Designing a minibinder against a bacterial cupin type-2 domain-containing protein

A surface that mixes oily and charged side chains poses a chemical problem: a binder must cover the hydrophobic parts without stranding polar groups away from water. This site on a bacterial cupin type-2 domain-containing protein was such a surface, with aromatic rings and prolines lying among glutamates, lysines and arginine.

Target sequence: MKKAELEQVKEFKNSDSCVALEYPLDDKDINAAVIKLDGRYPERGRAVNTDCKEMGYVIEGSGKLVIEDKTVELKKGDVVLIEAGEKYYLEGNLIMFVPCTPAWTPEQHKLVP

Starting binder, a helical protein of 90 residues: NKKKEAEEKVEKMVKEKANQYMEQIKELEASGLSEEEKKKMRKEIRAILLLFFRNKGFDLSPYQAEIDGMTDREAYDKIMELFKEYVASQ

In silico complex, binder last:
């Protein structure tokens, strides 16, 4: 069993509009962050995870996920699953719980125009 | 020998991440985005690179303002120089 407390969270600012609160579980098979967005992530273009699936649970707010050829509305209580290799951007005012499997790393995360 | 193998593995990962960074910059430069939009994406791409190094124990945040003012090649060379000095000090 592993536990990370709120006080142990490592903050990472993707941009002025997107902040990740990373929980240090030190596990290679699964990890999670809370993402706070007020605007668009990435600010231009799209993100892609080459290795992990990224699940988003909307804790608060609303917005949209634009992913491949789809636009998906997001509201409080929704769950979305982004597959590895899918190119996406998020836009809105959102607080999301974001578990990833295998564990998300910067090595596998790319930004594309 | 275990220590040497670990150092070689870290150096390989750093080289691979550096190549990925330059590949992203090349794709960005070839895009149809405006120079202002390219500047925004470059900053976000560099932020992910800084997170990669922070996760390896090397915090580049004290150098962020200097790096933000550099060309992509200068930024890469500076980061690699700083990382080599960090590894040597461990």
């Amino acid at each position: 069993m592993k536990k990370a407390e709120l006080e142990q969270v490592k903050e990472f600012k993707n941009s002025d509009s997107c902040v990740a609160l990373e929980y240090p579980l030190d596990d290679k098979d699964i990890n999670a962050a809370v993402i706070k967005l007020d605007g668009r992530y990435p600010e231009r273009g799209r993100a892609v995870n080459t290795d992990c699936k990224e699940m988003g649970y909307v804790i608060e707010g609303s917005g949209k996920l634009v992913i491949e050829d789809k636009t998906v509305e997001l509201k409080k209580g929704d769950v979305v699953l982004i597959e590895a290799g899918e190119k996406y951007y998020l836009e809105g005012n959102l607080i999301m719980f974001v578990p990833c499997t295998p564990a998300w790393t910067p090595e596998q995360h790319k930004l594309v125009p | 020998n275990k220590k040497k193998e670990a150092e070689e593995k870290v150096e390989k990962m750093v080289k691979e991440k550096a190549n990925q960074y330059m590949e992203q910059i090349k794709e960005l430069e070839a895009s149809g985005l405006s120079e202002e939009e390219k500047k925004k994406m470059r900053k976000e791409i560099r932020a992910i690179l800084l997170l990669f190094f922070r996760n390896k124990g090397f915090d580049l945040s004290p150098y962020q303002a200097e790096i933000d003012g550099m060309t992509d090649r200068e930024a890469y060379d500076k980061i690699m120089e700083l990382f080599k000095e960090y590894v040597a000090s461990q």

All structures and binding effects here were computed rather than measured, and may be mistaken. Each trial began from the best design so far.

Trial 1 changed leucine 28 to glutamine, leucine 51 to phenylalanine and arginine 54 to leucine. On binder helix 1, Leu28 grazed target Pro113. On helix 2, Leu51 lay against target Phe12, Trp104 and Pro106, while Arg54 hydrogen-bonded to the target's Glu11 backbone and formed a salt bridge with its Glu22. Predicted binding deteriorated sharply from the start. No reliable pose emerged, though losing the arginine's polar bonds was a plausible cost.

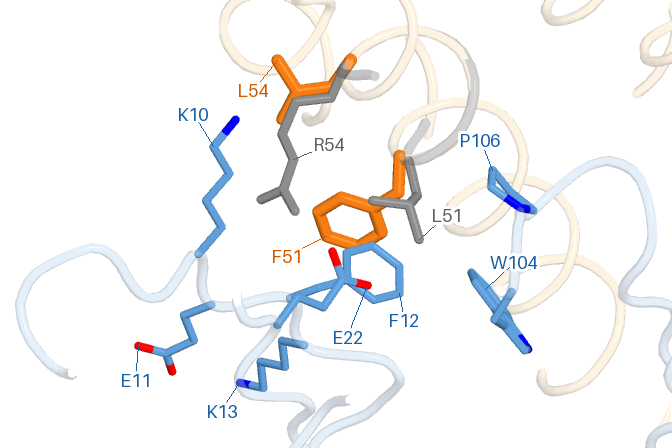
Leucine 51 to phenylalanine and arginine 54 to leucine, overlaid on the earlier pose near target Glu11, Phe12 and Glu22, with old side chains gray, new ones orange and target residues blue. Dashes in these pictures mark polar contacts in a single prediction; some don't hold up in repeat predictions, and the text doesn't count them.

Trial 2 changed glutamate 23 to glutamine, leucine 28 to tyrosine and isoleucine 45 to valine. Binder Glu23 had no lasting contact, Leu28 brushed target Pro113, and Ile45 on helix 2 rested on target Leu111. Modelled target engagement was greatly reduced, and the pose was uncertain. The shorter valine may have loosened the packing, or the tyrosine may have crowded it.

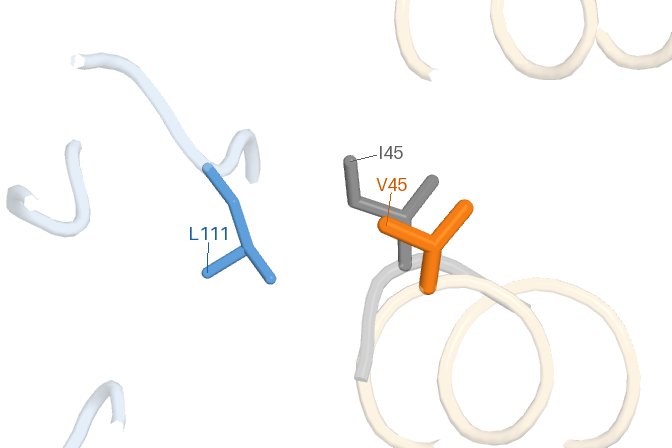
Isoleucine 45 to valine beside target Leu111.

Trial 3 changed serine 31 to arginine, at a binder loop position touching target Pro113. The substitution appeared to impair predicted binding severely. The binder could not be placed with confidence; perhaps a long, charged side chain did not fit where serine had.

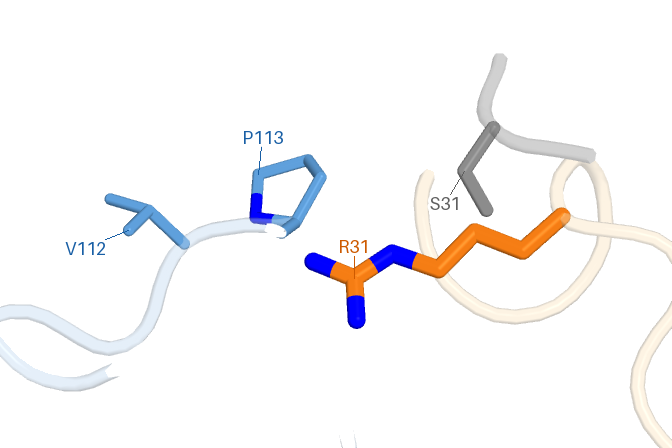
Serine 31 to arginine near target Val112 and Pro113.

Trial 4 changed leucine 33 to tryptophan, glutamate 44 to phenylalanine and phenylalanine 52 to lysine. Leu33, in the binder loop, skimmed target Pro113. On helix 2, Glu44 met target Ser15, Pro42 and Glu43, hydrogen-bonding to the Glu43 backbone, and Phe52 covered target Pro106 and Glu107. Computed binding fell steeply, leaving no dependable pose. Losing either the hydrogen bond or the aromatic cover could have contributed.

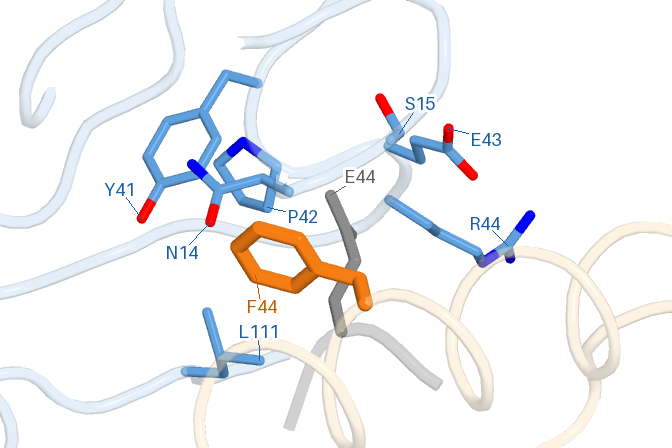
Glutamate 44 to phenylalanine near target Ser15, Pro42 and Glu43.

Trial 5 changed leucine 28 to serine, at the fringe of target Pro113, and leucine 51 to glutamate, against target Phe12, Trp104 and Pro106. Predicted engagement was much lower, with no trustworthy pose. A carboxylate would probably be uncomfortable among those rings and close to the target's negative Glu22.

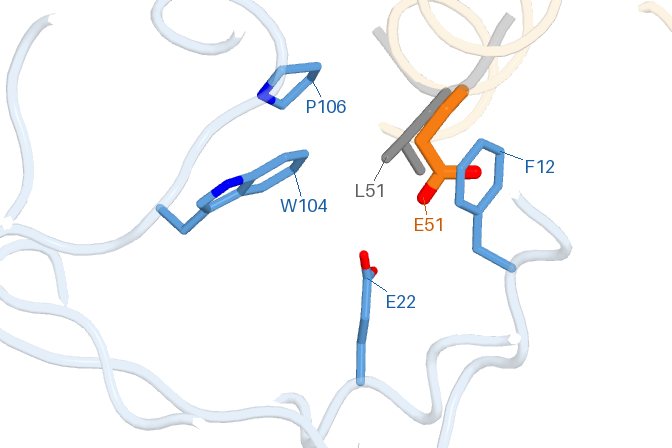
Leucine 51 to glutamate, overlaid on the earlier pose near target Phe12, Glu22, Trp104 and Pro106.

Trial 6 changed glutamine 20 to tryptophan, glutamate 37 to leucine and leucine 51 to tyrosine. Gln20, on binder helix 1, bonded to the target's Glu107 backbone and touched its Lys110. Glu37, on helix 2, formed a salt bridge with target Arg44, and Leu51 occupied the patch around target Phe12. The set appeared to weaken predicted binding. Tyr51 kept the packing and hydrogen-bonded to target Glu22, but Trp20 had no stable partner and Leu37 merely rested on target Arg44. Binder Lys17 and Gln24 also lost their bonds to the target backbone. These losses probably outweighed the gains, which included a salt bridge from binder Lys43 to target Asp16.

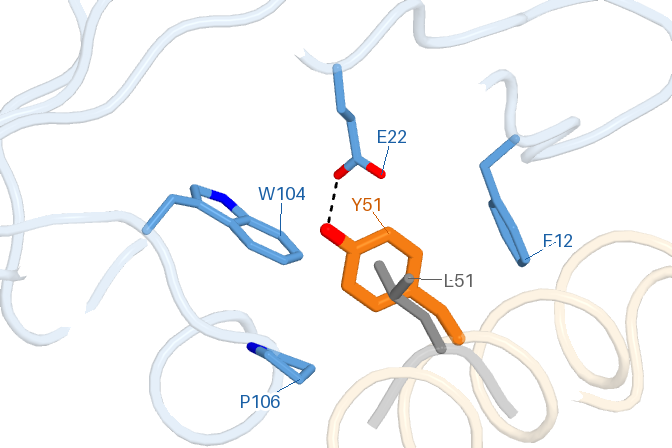
Leucine 51 to tyrosine among target Phe12, Glu22, Trp104 and Pro106.

Trial 7 changed asparagine 55 to isoleucine, where binder helix 2 only just reached target Pro106. Predicted binding deteriorated greatly against the best design so far. No clear pose resulted, and so faint a contact did not explain so large a loss.

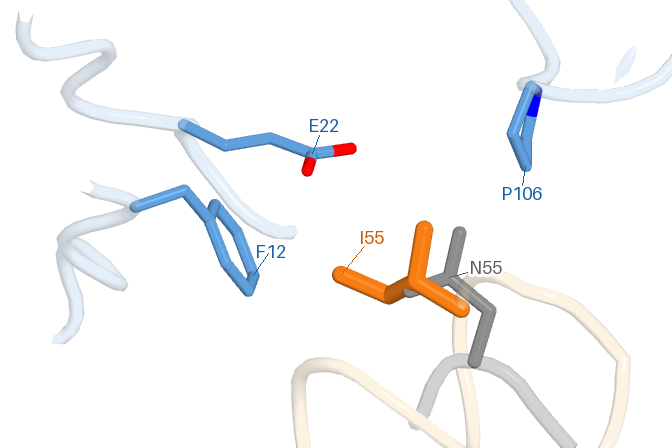
Asparagine 55 to isoleucine near target Phe12, Glu22 and Pro106.

Trial 8 changed leucine 33 to serine, glutamate 44 to aspartate and leucine 51 to phenylalanine. The old residues respectively grazed the target's Pro113, bonded to its Glu43 backbone and covered its Phe12 patch. Modelled engagement dropped heavily, and the pose was unresolved. Aspartate may have been too short for the backbone bond, although the other substitutions could equally have been responsible.

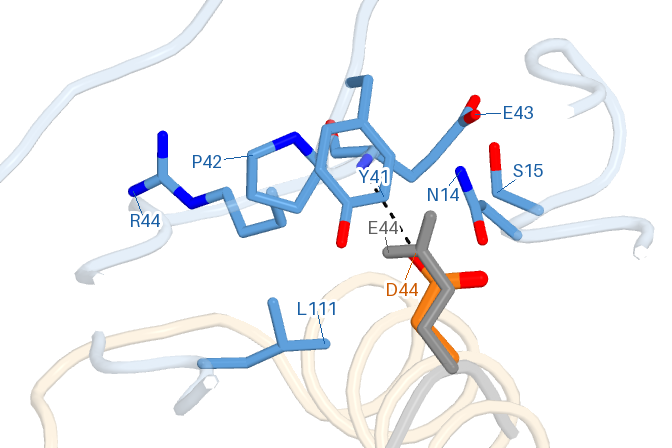
Glutamate 44 to aspartate near target Ser15, Pro42 and Glu43.

Trial 9 changed leucine 51 to histidine, again facing target Phe12, Trp104 and Pro106. The substitution appeared to improve predicted binding and was carried forward. His51 retained those contacts and added a hydrogen bond to target Glu22, while binder Arg54 settled against target Phe12. A compact ring bearing polar nitrogens probably suited a hydrophobic patch with an acid at its edge.

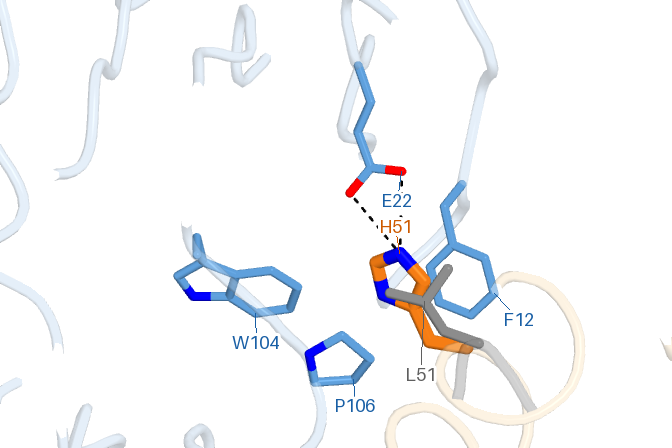
Leucine 51 to histidine among target Phe12, Glu22, Trp104 and Pro106.

Trial 10 changed glutamate 7 to leucine and lysine 17 to methionine, both on binder helix 1. Glu7 had no regular target partner, while Lys17 bonded to the target's Pro106 backbone and leaned on its Glu107. Computed binding improved over the best design so far, and both substitutions were kept. Leu7 stayed out of the interface, Met17 retained only the Glu107 contact, and binder Gln20 gained packing against target Lys110. These contacts did not clearly explain the gain.

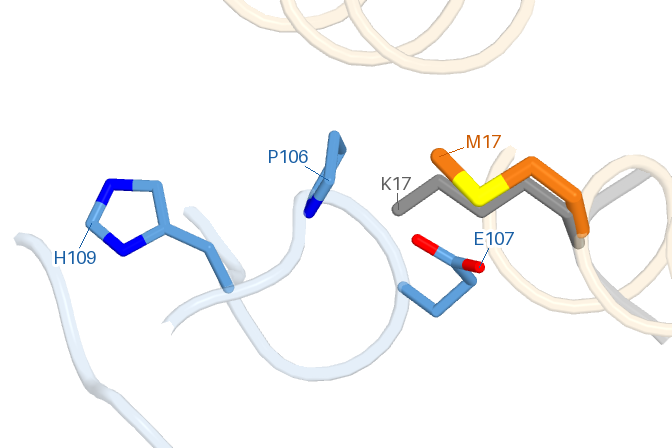
Lysine 17 to methionine near target Pro106, Glu107 and His109.

Trial 11 changed alanine 18 to glycine, at a helix 1 position without sustained target contact. Predicted engagement was comparable to the best design so far, so alanine stayed. Glycine found no partner either, which was consistent with the outcome.

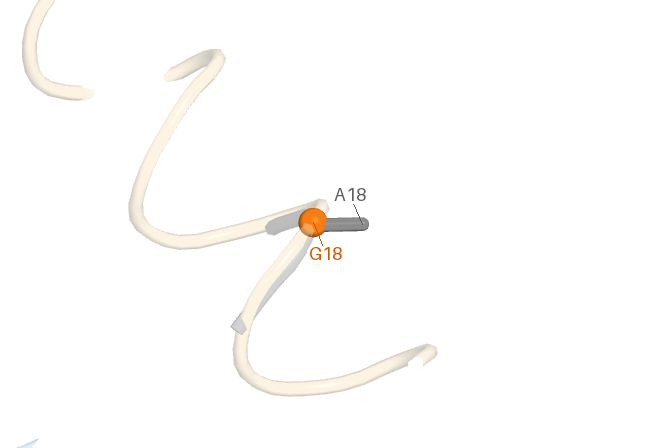
Alanine 18 to glycine, with no target residue near enough to show.

Trial 12 changed leucine 33 to tyrosine and lysine 56 to leucine. Binder Leu33 by then lay against target Pro113, and Lys56 on helix 2 scarcely reached target Glu107. The pair appeared to leave predicted binding about the same and was not kept. Tyr33 added contact with the target's Arg44 and a bond to its Gly45 backbone, while Leu56 made no lasting contact. Binder Met41 lost its hold on target Leu111 and Val112, possibly cancelling the gain.

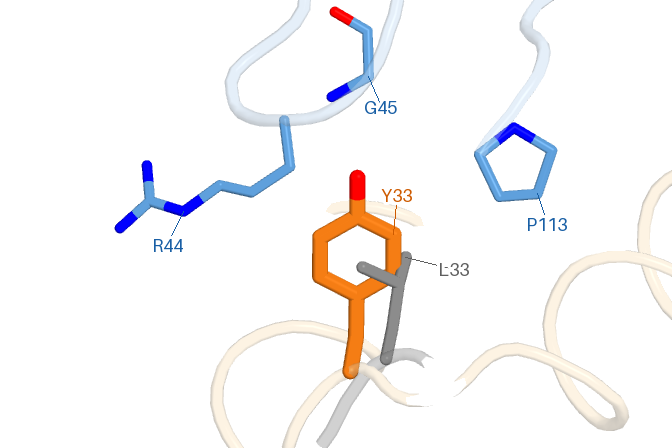
Leucine 33 to tyrosine near target Arg44, Gly45 and Pro113.

Trial 13 changed glutamate 27 to alanine, arginine 46 to leucine and tyrosine 76 to leucine, on binder helices 1, 2 and 4 respectively. Only Glu27 had a steady partner, target Pro113. Modelled binding improved, and all three substitutions were carried forward. Ala27 only brushed that proline and neither leucine engaged the target, so the contacts offered no explanation. An effect on the binder's own fold was possible.

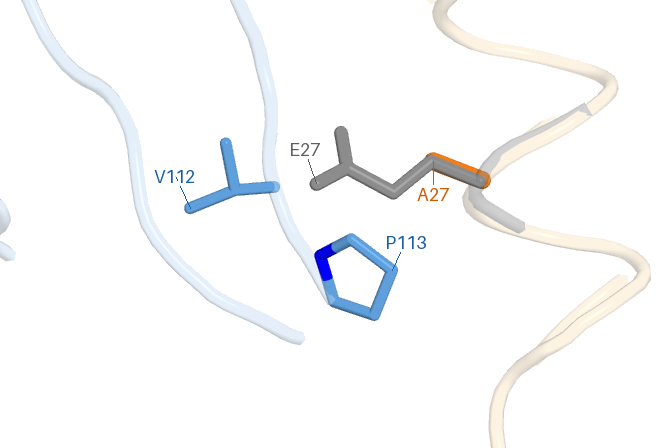
Glutamate 27 to alanine near target Val112 and Pro113.

Trial 14 changed leucine 28 to tryptophan, methionine 41 to glycine and glutamate 44 to lysine. Binder Leu28 grazed target Pro113, and Met41 on helix 2 spanned target Arg44, Gly45, Leu111, Val112 and Pro113. Binder Glu44 bonded to the backbone of target Glu43 despite their like charges. Predicted engagement was drastically reduced, with no reliable pose. Removing methionine's side chain probably left a gap, and any benefit from reversing the charge was not apparent.

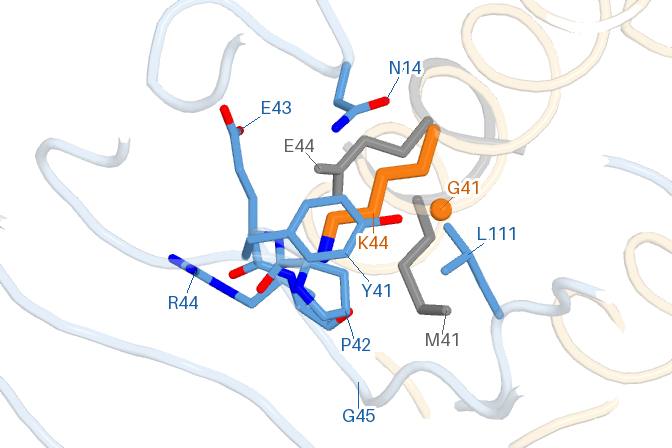
Glutamate 44 to lysine and methionine 41 to glycine, overlaid on the earlier pose near target Glu43, Arg44 and Leu111.

Trial 15 changed serine 31 to asparagine and histidine 51 to phenylalanine. The serine touched target Pro113, and the histidine linked the target's Phe12 patch with its Glu22. The pair appeared to impair computed binding greatly. Asn31 kept the proline contact, while Phe51 touched target Phe12, Glu22 and Trp104 but lost Pro106 and the hydrogen bond. Binder Leu33 and Met41 also lost some packing. A nonpolar ring against an acid was a likely cost, though the larger loop residue may have contributed.

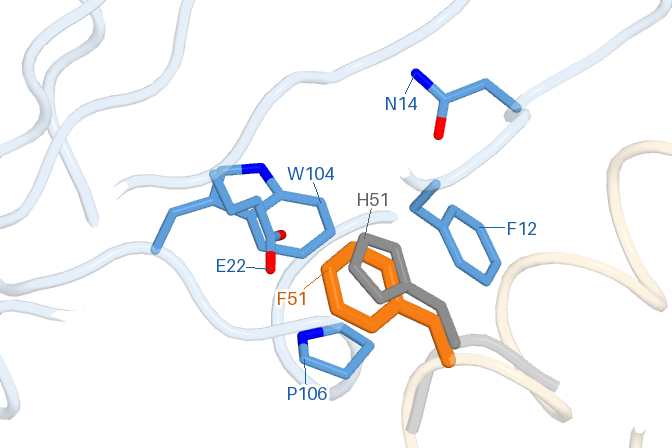
Histidine 51 to phenylalanine among target Phe12, Glu22, Trp104 and Pro106.

Trial 16 changed alanine 47 to asparagine, histidine 51 to glutamine and phenylalanine 58 to leucine. On binder helix 2, Ala47 touched target Phe12 and His51 bonded to target Glu22; Phe58, in a loop, had no steady partner. Predicted binding deteriorated. Yet Gln51 reproduced histidine's contacts, Asn47 added a bond to the target's Asn14 backbone, and Leu58 remained uninvolved. Binder Met41 slipped off target Gly45, but the contacts explained little. Flexible glutamine may have been an imperfect stand-in for a ring.

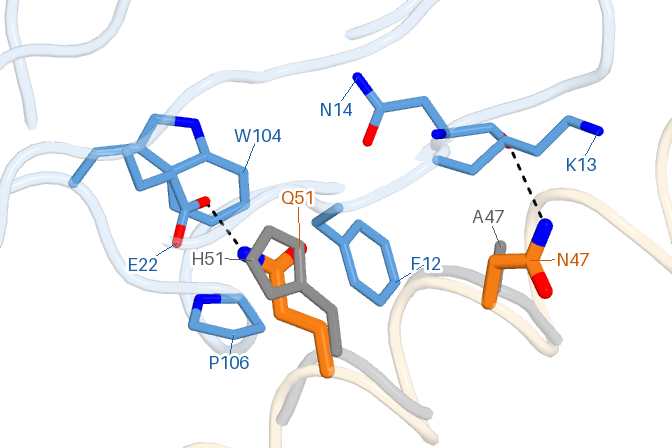
Histidine 51 to glutamine and alanine 47 to asparagine near target Phe12, Asn14 and Glu22.

Trial 17 changed isoleucine 48 to threonine, histidine 51 to glutamine and glutamine 64 to arginine. Ile48, on binder helix 2, nestled against target Pro106, His109 and Leu111. His51 bonded to target Glu22, and Gln64 on helix 3 lay outside the interface. Modelled engagement was far below the best design so far. Gln51 again preserved the contacts and Arg64 added none, but Thr48 reached only target Pro106. The lost hydrophobic packing was a likely contributor.

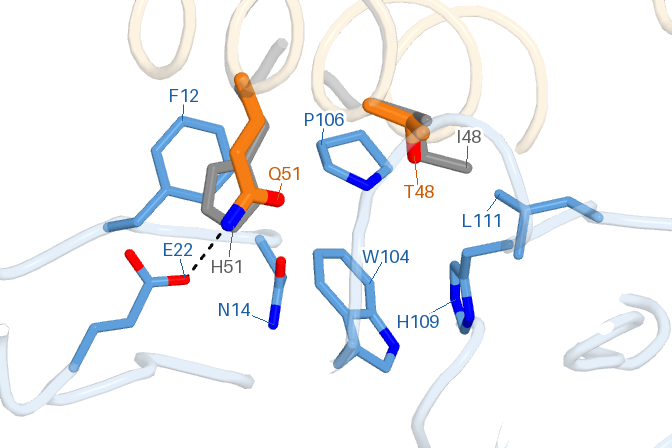
Histidine 51 to glutamine and isoleucine 48 to threonine near target Glu22, Pro106, His109 and Leu111.

Trial 18 changed glutamine 64 to lysine, at that same uninvolved helix 3 position. The substitution appeared to have little effect on predicted binding and was not kept. Lysine made no stable contact, so its charge presumably had little to act on.

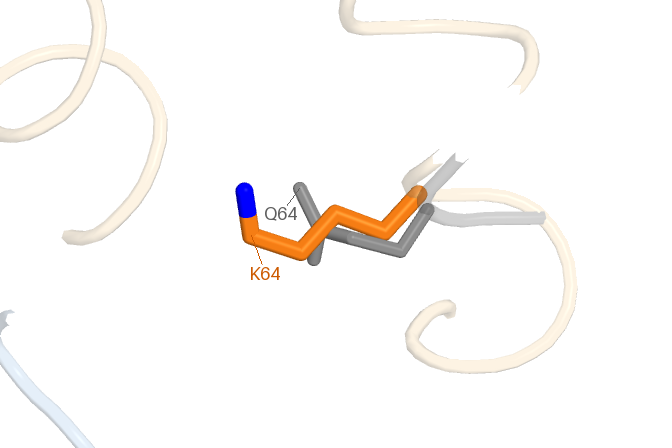
Glutamine 64 to lysine, with no target residue near enough to show.

Trial 19 changed methionine 17 to arginine and glutamine 20 to glutamate. Binder Met17 touched target Glu107, while Gln20 lay against target Lys110 and bonded to the backbones of target Glu107 and His109. Computed binding declined from the best design so far. Arg17 kept the Glu107 contact, and Glu20 formed a salt bridge with target Lys110 but lost the backbone bonds. Charged glutamate cannot donate hydrogen bonds as glutamine does, and the salt bridge may have been a poor exchange.

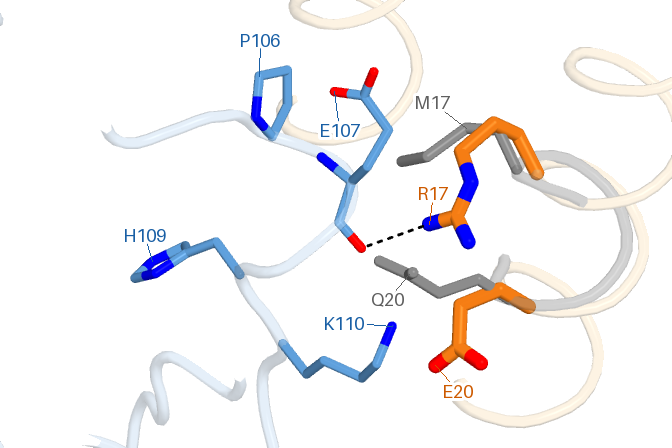
Glutamine 20 to glutamate and methionine 17 to arginine near target Glu107, His109 and Lys110.

The overall best design came from trial 13 and was predicted to bind far better than the start. Its new residues were Leu7, Met17, Ala27, Leu46, His51 and Leu76.

Final sequence: NKKKEALEKVEKMVKEMANQYMEQIKALEASGLSEEEKKKMRKEILAILLHFFRNKGFDLSPYQAEIDGMTDREALDKIMELFKEYVASQ

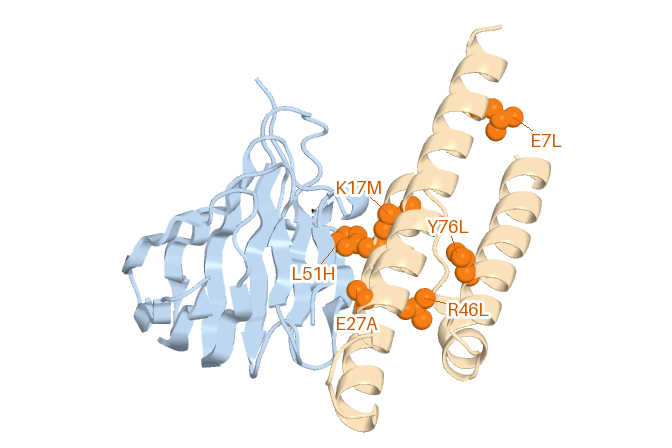
The final complex, with the target pale blue, the binder pale orange and the side chains that differ from the start as orange spheres.

The predictions favored a binder whose helix 2 laid substantial hydrophobic side chains, Met41, Ile45, Ile48 and Phe52, across the target surface around Pro106 and Leu111. At binder position 51 they favored histidine, which could both pack against target Phe12 and Trp104 and bond to target Glu22. This was the only gain isolated to a single substitution; tyrosine and glutamine made the same bond, but within combinations that fared worse. Around that core, the favored design reached the target backbone through Gln20, Gln24, Glu44 and Arg54, and paired Glu37 with target Arg44 and Arg54 with target Glu22.

The predictions most clearly disfavored arginine at binder position 31 and isoleucine at 55, each tested alone. Less certainly, because the substitutions came in groups, they argued against shrinking the hydrophobic core, replacing binder Leu28, placing phenylalanine or glutamate at 51, and giving up the hydrogen bonds from positions 20, 44 and 54 to the target backbone.